The target was a cupin type-2 domain-containing protein.

Target sequence: MAAQVFLKRGCVVASHRHESEQLTYILEGSLEFTLPSGKVRVGEGQVLVIPSNMEHGAMALEDTLDLDIFSPIREGWLTGQDHYLRRER

Starting antibody Fv, numbered sequentially along each chain: VH: QVQLVQSGAEVKKPGASVKVSCKASGYTFTYSAISWVRQAPGQGIEWMGWIIDYAGFANYAQKVQGRVTMTTDRSTSTAYMDLRSLRSDDTAVYYCARAPSLGPLVINLDNPLDVWGQGTTVTVSS VL: DVVMTQSPLSLPVTLGQPASISCRSSQSLLRKNGDNLLNWFQQRPGQSPRRLIYKASNRASGVPDRFSGSGSGTDFTLKISRVEAEDVGFYYCMQTRQLPYTFGGGTKVEIK

Structure prediction before any mutation:
């Protein structure tokens, strides 16, 4: 399953984990991910792979458009809720 | 040492299919990306698409969309390009080439094609 | 699709002299972060292409310092400061600013 996600600069995605493997392809902008191994910046034209059940959080370093791909399909996406599109203060 | 080794030359008739293999060694193939390009005799280079070793995620050039399928086999560290409904203008040398890694989980698609396979000549003729 | 136009198509050179190849894109290759997504490749006779330059001006590992790239936006140049016999072959630019990736038509470098 694939979805485009827009994150306003400063938006924080709280640390979480899920059974699905995740691929995040940054189309515009950049994210700083917090992984068990430390922080990693992922910018335009780069892809981060998140293995099954790896804890991860992220912060948008600038307005960011990314493509998220999950295998198998993440249940939250099946319900039609796209929480990544909501702006946070 | 990083290396991509491709399958041997193929001669095909129009309407047939060809599947070219690209075996990677000297680096971690899991979650990596491979591009496929081709070069017709006496011609320039044409990008056909890339595949990431993750759930078959691929992006194909429009010109070959619908006729090409790219796959990976993680257990053998091998990428494949299957081109169907061959035409004489598909005659070319086909190359695989990888995207470099910026870390164990990060792929750089902006600066691709840092290591190339040796090429596979595919000839399509009546 | 981004159209990449190289000039010249053929470049006869004298050993030890400089050579210059131009590449022009139909759209800007500049990202907001300042990167110019233009690559240069060399293909020696009978060989696979090899990457020389990425992000317009960065030499790839193992590439001699006589190769340099410059330019921004839509206009880019590959220079060889002092041509050697092993530099004979075809040179291609390629953009990665957007899909599909597209190559220039190539420049043949040959010794006079």

All structures and outcomes were computed, and none was measured in the laboratory.

## Variant 1

The edits were heavy I52→L and Y54→L in CDR-H2, and L105→V in CDR-H3. I52 had packed on target L23 and V47, Y54 had hydrogen-bonded to the backbone of target E21, I69 and S71, and L105 had rested on target P51 and M54. Against the baseline, predicted binding was weaker.

L52 lost target V47, L54 lacked a hydroxyl for hydrogen bonding, and the shorter V105 settled on target L48. Any of these changes could have contributed.

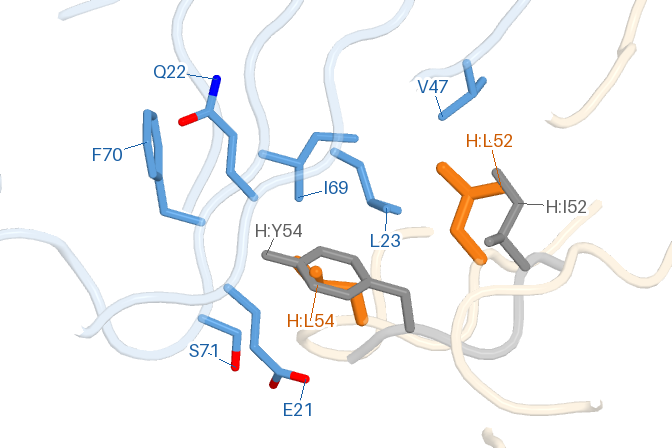
Heavy Y54→L and I52→L beside target E21, L23, V47, I69 and S71, with old side chains gray, new ones orange and target residues blue. Here and below, any dashes link polar atoms that lie close in one sampled model; only those that persist from model to model count as bonds in the text.

## Variant 2

Heavy T30→R, heavy A99→S and light N33→S replaced residues with no lasting target contact. Put simply, the edits were predicted to make the binder hold the target more tightly, and this became the baseline.

The new residues also stayed clear of the target, but heavy Y54 gained a hydrogen bond to the backbone of target Q22. The benefit may have been indirect, through loop positioning.

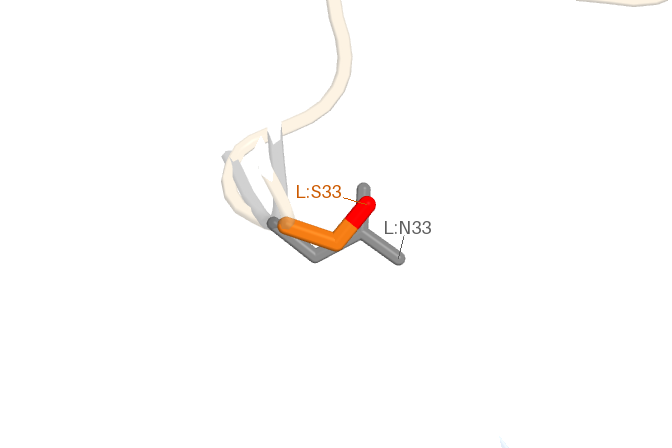
Light N33→S, with the old binder laid onto the new pose and no target residue close enough to draw.

## Variant 3

Heavy I52→L and L105→V were combined with light K32→R in CDR-L1. I52 had contacted target L23 and V47, L105 had covered target P51 and M54, and K32 had grazed target E62. The resulting binder was predicted to be far looser than the baseline.

No reliable complex emerged. Both heavy edits had appeared in variant 1, which cast suspicion on them without isolating either.

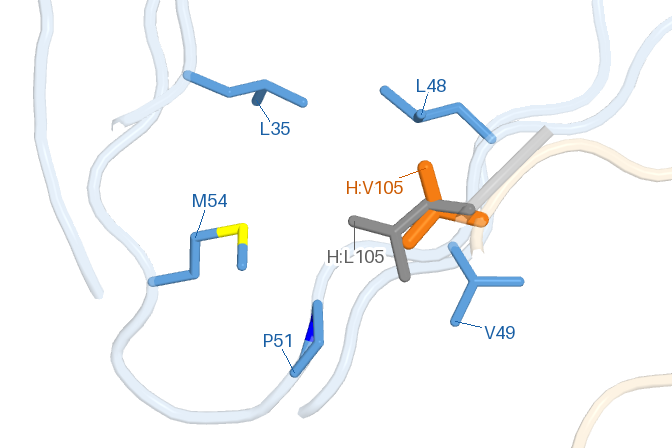
Heavy L105→V near target L48, V49, P51 and M54.

## Variant 4

The edits were heavy I52→Y, heavy V106→M and light K32→R. I52 had packed on target L23 and V47, V106 had lightly touched target V40 and Q46 through L48, and K32 had brushed target E62. The computed outcome was strongly negative for binding.

The placement of the binder was uncertain. The larger tyrosine and methionine may have crowded the interface.

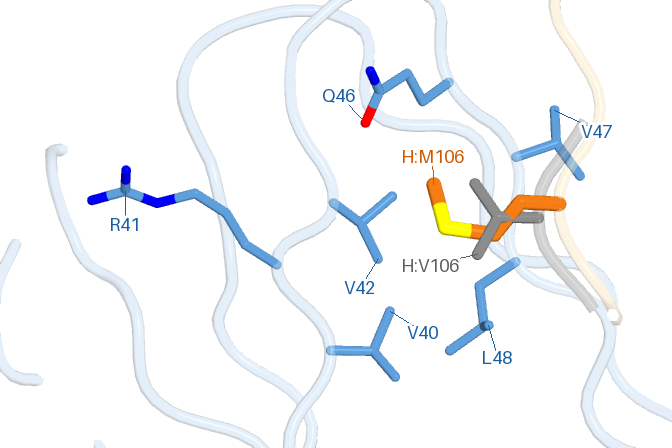
Heavy V106→M near target V40, Q46, V47 and L48.

## Variant 5

This variant carried heavy Y54→P, L105→F and L109→V. Y54 had hydrogen-bonded to the backbone of target E21 and Q22, L105 had lain on target P51 and M54, and L109 on target Y25 and V47. With these edits, the modelled interaction was undermined.

The binder shifted, yet F105 and V109 kept their partners. P54 packed only on target V49, so losing the tyrosine's reach and hydrogen bonds was a plausible cause.

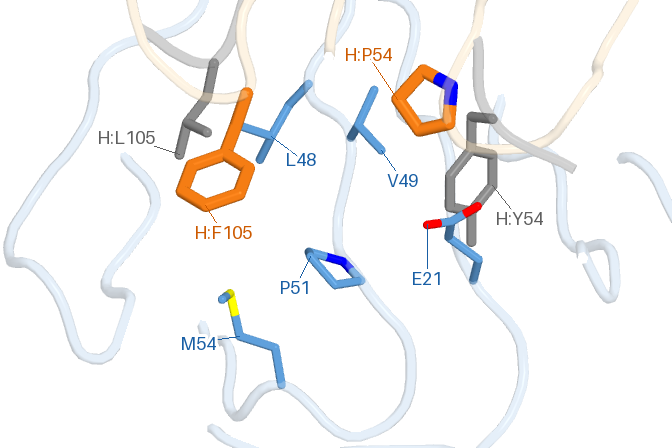
Heavy Y54→P and L105→F near target E21, V49, P51 and M54, with the old binder laid onto the new pose.

## Variant 6

Heavy I107→V and D110→E both lay in CDR-H3. I107 had met target V47 through both backbone and side chain, while D110 had skimmed target E44 and G45. In this binder, the edits reduced predicted binding.

V107 kept the backbone hydrogen bond but no longer packed on target V47, and E110 leaned on target G45. Poorer hydrophobic fit, or a longer acid near target E44, may have been responsible.

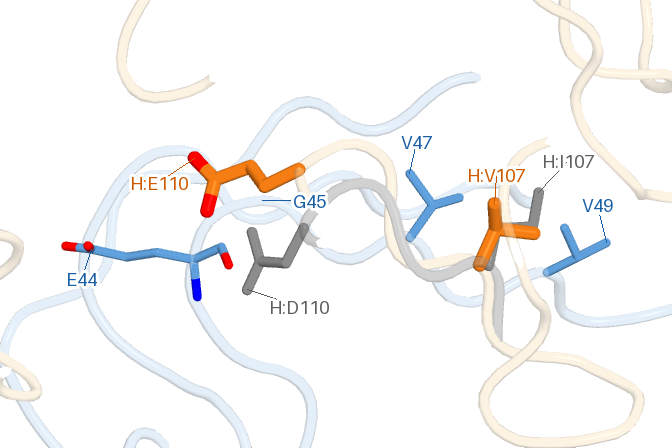
Heavy I107→V and D110→E beside target E44, G45, V47 and V49.

## Variant 7

The edits were heavy A55→S, L105→I and D110→N. A55 had grazed target S71, L105 had packed on target P51 and M54, and D110 had brushed target E44 and G45. Against the baseline, predicted binding was much weaker.

The binder moved, and although N110 hydrogen-bonded to the backbone of target E44, heavy Y54 lost its bond to target E21. I105, β-branched like valine, left target P51 and M54 for L48 and V49, suggesting that leucine's shape mattered.

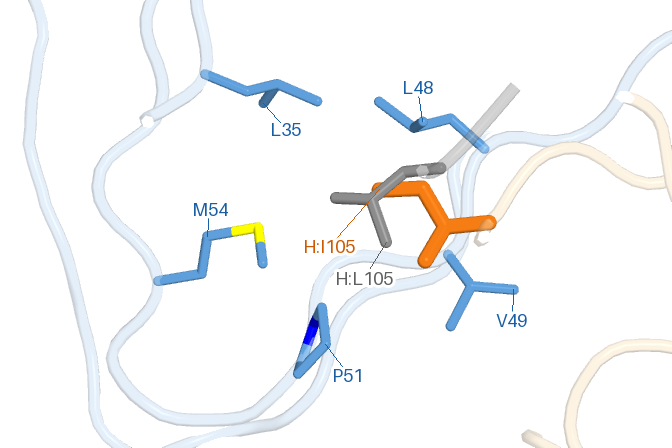
Heavy L105→I near target L48, V49, P51 and M54.

## Variant 8

Heavy L105→F and V106→D accompanied light L99→F in CDR-L3. L105 had covered target P51 and M54, V106 had sat loosely by target V40 and L48, and L99 had skimmed target Y25. The edits were predicted to loosen the binder's grip greatly.

No dependable pose was found. Since F105 had kept its contacts in variant 5, a charged D106 against a largely nonpolar surface was a likelier culprit, though light F99 could not be excluded.

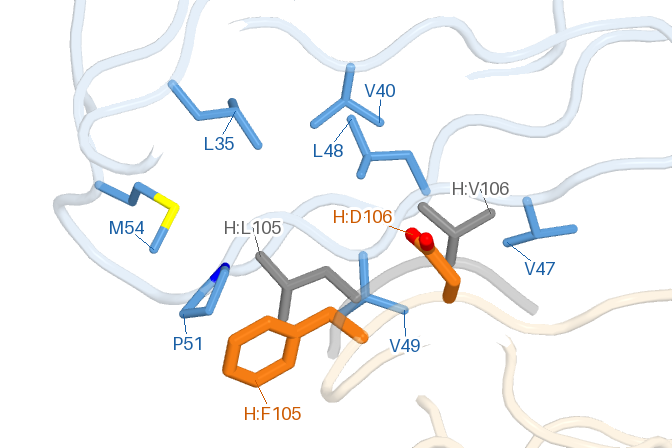
Heavy L105→F and V106→D near target V40, L48, P51 and M54, with the variant laid onto the earlier pose.

## Variant 9

The edits were heavy A55→V, F57→L and I107→V. A55 had lightly touched target S71, F57 had packed on target L23 and I69, and I107 on target V47. The result was a far looser binder than the baseline, as modelled.

V55 packed on target S71 and L57 kept its partners, but V107 and heavy I52 both lost their packing on target V47. Heavy Y54 also lost its bond to target Q22. Several small losses may have added up.

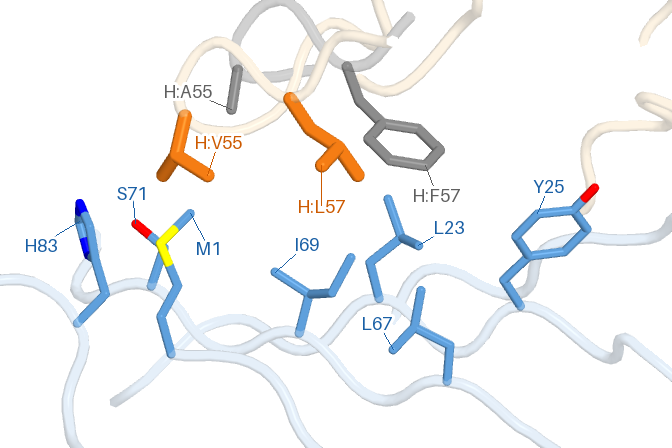
Heavy F57→L and A55→V near target L23, Y25, I69 and S71.

## Variant 10

This variant combined heavy Y31→K in CDR-H1, heavy V106→H and light R31→H. Y31 had rested on target V49, V106 had grazed the target strand around V47, and R31 had hydrogen-bonded to the backbone of target E44. The computed effect on binding was sharply negative.

The complex could not be placed with confidence. Each edit offered a possible reason: charge beside target V49, a bulky polar ring against the strand, and shorter reach toward target E44.

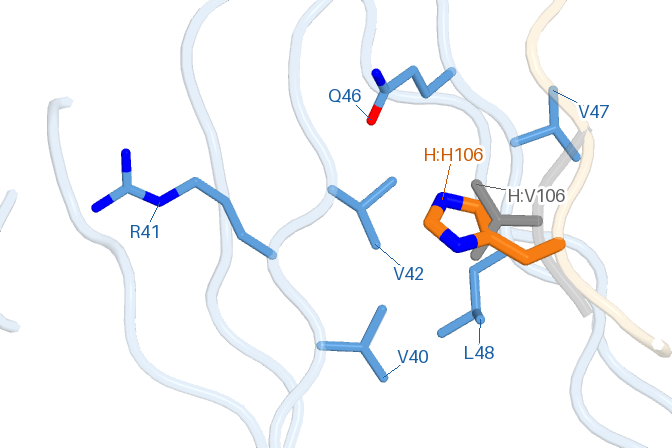
Heavy V106→H near target V40, Q46, V47 and L48, with the variant laid onto the earlier pose.

## Variant 11

Heavy Y31→L replaced a ring that had packed on target V49, and light S33→N restored the starting residue at a position without steady contact. With these edits, the predicted interaction was reinforced, and both entered the baseline.

L31 only brushed target V49, and heavy Y54 lost its bonds to the target backbone. However, heavy R30 and framework residue heavy R74 formed salt bridges with target E21, and heavy A55 packed on target I69. The smaller leucine may have let the arginines approach.

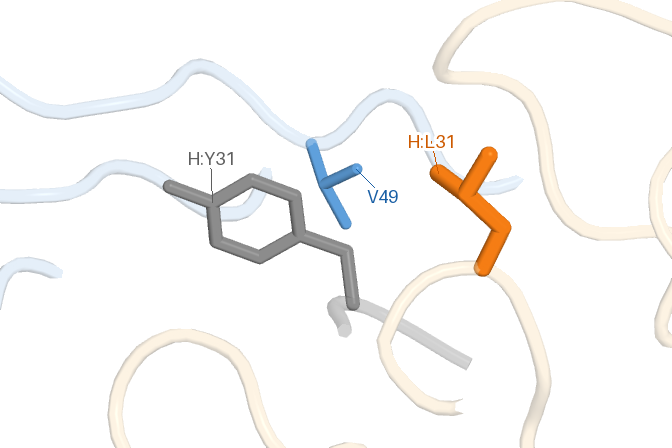
Heavy Y31→L beside target V49, with the old binder laid onto the new pose.

## Variant 12

The edits were heavy R30→L, heavy N108→A and light R31→N. R30 and R31 had formed salt bridges with target E21 and E44, respectively, and N108 had skimmed target G45. In this binder, the edits greatly reduced expected binding.

Both bridges disappeared, while A108 stayed near target G45. Light R97 took up a bridge to target E44, but this apparently did not offset the removal of two positive charges facing acidic residues.

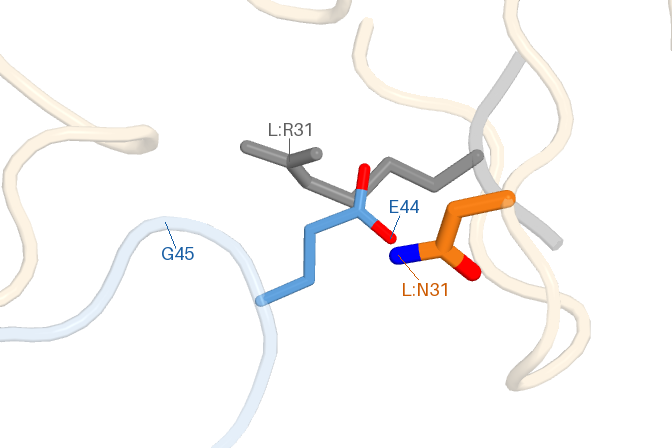
Light R31→N beside target E44 and G45.

## Variant 13

Heavy F57→I and L105→I were combined with light R31→N. F57 had packed on target L23, L67 and I69, L105 on target V49, P51 and M54, and R31 had paired with target E44. Against the baseline, predicted binding was far weaker.

No trustworthy pose remained to explain the result. The edits had altered three separate contact sites, which may have been too much to absorb together.

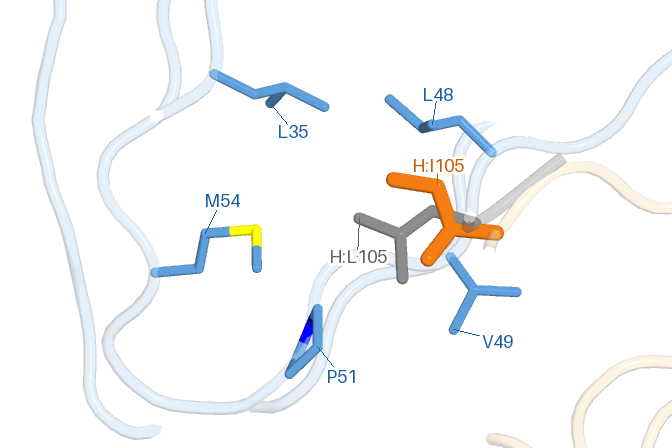
Heavy L105→I near target L35, V49, P51 and M54.

## Variant 14

The edits were heavy Y54→N, A55→S and I107→L. Y54 had packed on target E21 and V49 through P51, A55 on target I69, and I107 had bonded to the backbone of target V47. The binder was predicted to hold the target less tightly.

It shifted, with L107 keeping the backbone bond, N54 scarcely reaching target E21 and S55 losing contact. Small polar residues probably could not replace the lost packing.

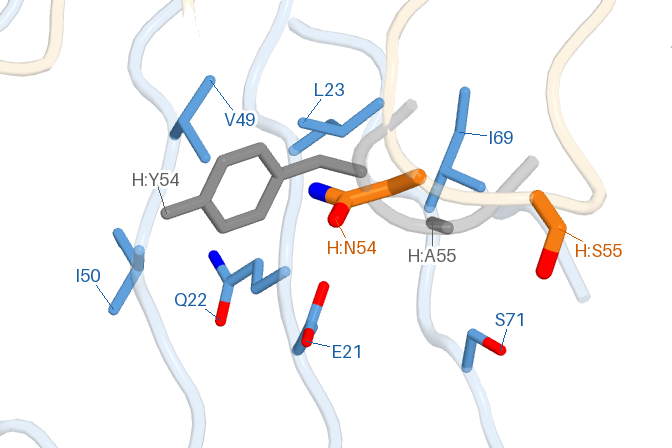
Heavy Y54→N and A55→S near target E21, V49, I50 and I69.

## Variant 15

This variant carried heavy F57→H, heavy I107→V and light L99→T. F57 had lain on target L23, L67 and I69, I107 had paired with the backbone of target V47, and L99 had grazed target Y25. The resulting binder was modelled as much looser than the baseline.

H57 lost target L67, V107 kept its bond and T99 fell out of contact. A polar ring may have suited the hydrophobic patch poorly, but these modest changes did not explain the size of the drop.

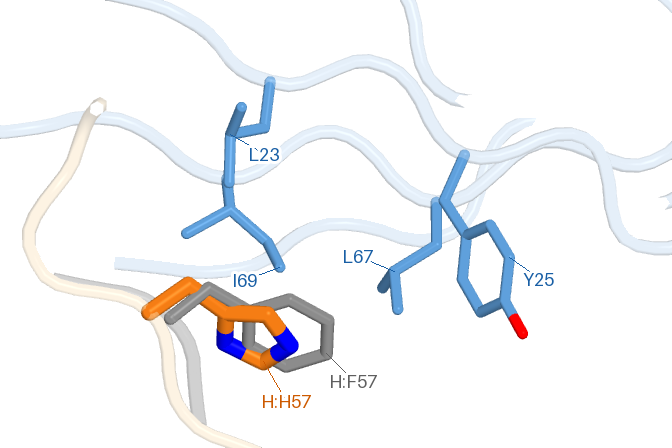
Heavy F57→H near target L23, Y25, L67 and I69.

## Variant 16

The edits were heavy A33→V, heavy P112→D and light K32→R. Neither heavy residue had held a target contact, whereas K32 had formed a salt bridge with target E62. The computed outcome was positive for binding, and the edits were kept.

The pose shifted, and R32 bridged to target E28. Heavy W50 gained target T79 and heavy Y54 hydrogen-bonded to target E21, while heavy I52 lost its packing and heavy R30 its bridge. V33 and D112 made no steady contact and may have reshaped the loops. Light K32→R had also appeared in variants 3 and 4, so its value could not be separated from that of the accompanying edits.

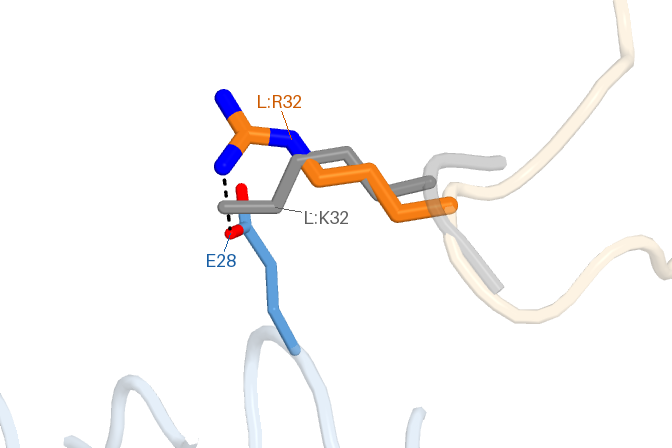
Light K32→R beside target E28, with the old binder laid onto the new pose.

## Final design and target preferences

Variant 16 was the best overall, with a confidently modelled interface and far better predicted binding than the start. It carried heavy T30→R, Y31→L, A33→V, A99→S and P112→D, and light K32→R.

Final sequence: VH: QVQLVQSGAEVKKPGASVKVSCKASGYTFRLSVISWVRQAPGQGIEWMGWIIDYAGFANYAQKVQGRVTMTTDRSTSTAYMDLRSLRSDDTAVYYCARSPSLGPLVINLDNDLDVWGQGTTVTVSS VL: DVVMTQSPLSLPVTLGQPASISCRSSQSLLRRNGDNLLNWFQQRPGQSPRRLIYKASNRASGVPDRFSGSGSGTDFTLKISRVEAEDVGFYYCMQTRQLPYTFGGGTKVEIK

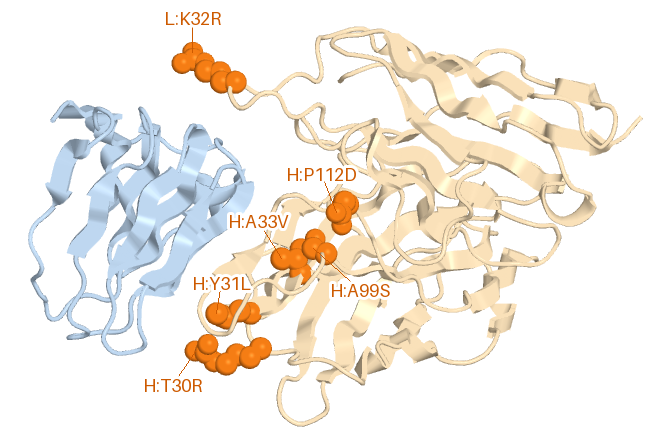
The final complex, with the target pale blue, the binder pale orange and side chains differing from the start as orange spheres.

The predictions favored a CDR-H3 paired backbone to backbone with the target strand at G45, V47 and V49. Its side chains were aliphatic: heavy L105 on target P51 and M54, I107 on target V47 and V49, and L109 on target Y25 and V47. In CDR-H2, aromatic residues were preferred. Heavy Y54 offered packing and a hydrogen bond at target E21, while heavy F57 and W50 finished against the target helix bearing L78 and T79. Arginines at light 31 and 32 complemented target E44 and E28.

The predictions disfavored variants with β-branched residues or phenylalanine at heavy 105, larger or charged residues at heavy 106, non-aromatic residues at heavy 54, or loss of light R31. Variants replacing heavy I52, A55, F57 or I107 also fared worse, even with similar side chains. Because edits always came in groups, these preferences remained inferences. The predicted gains came from leaving the hydrophobic core intact and editing its margins.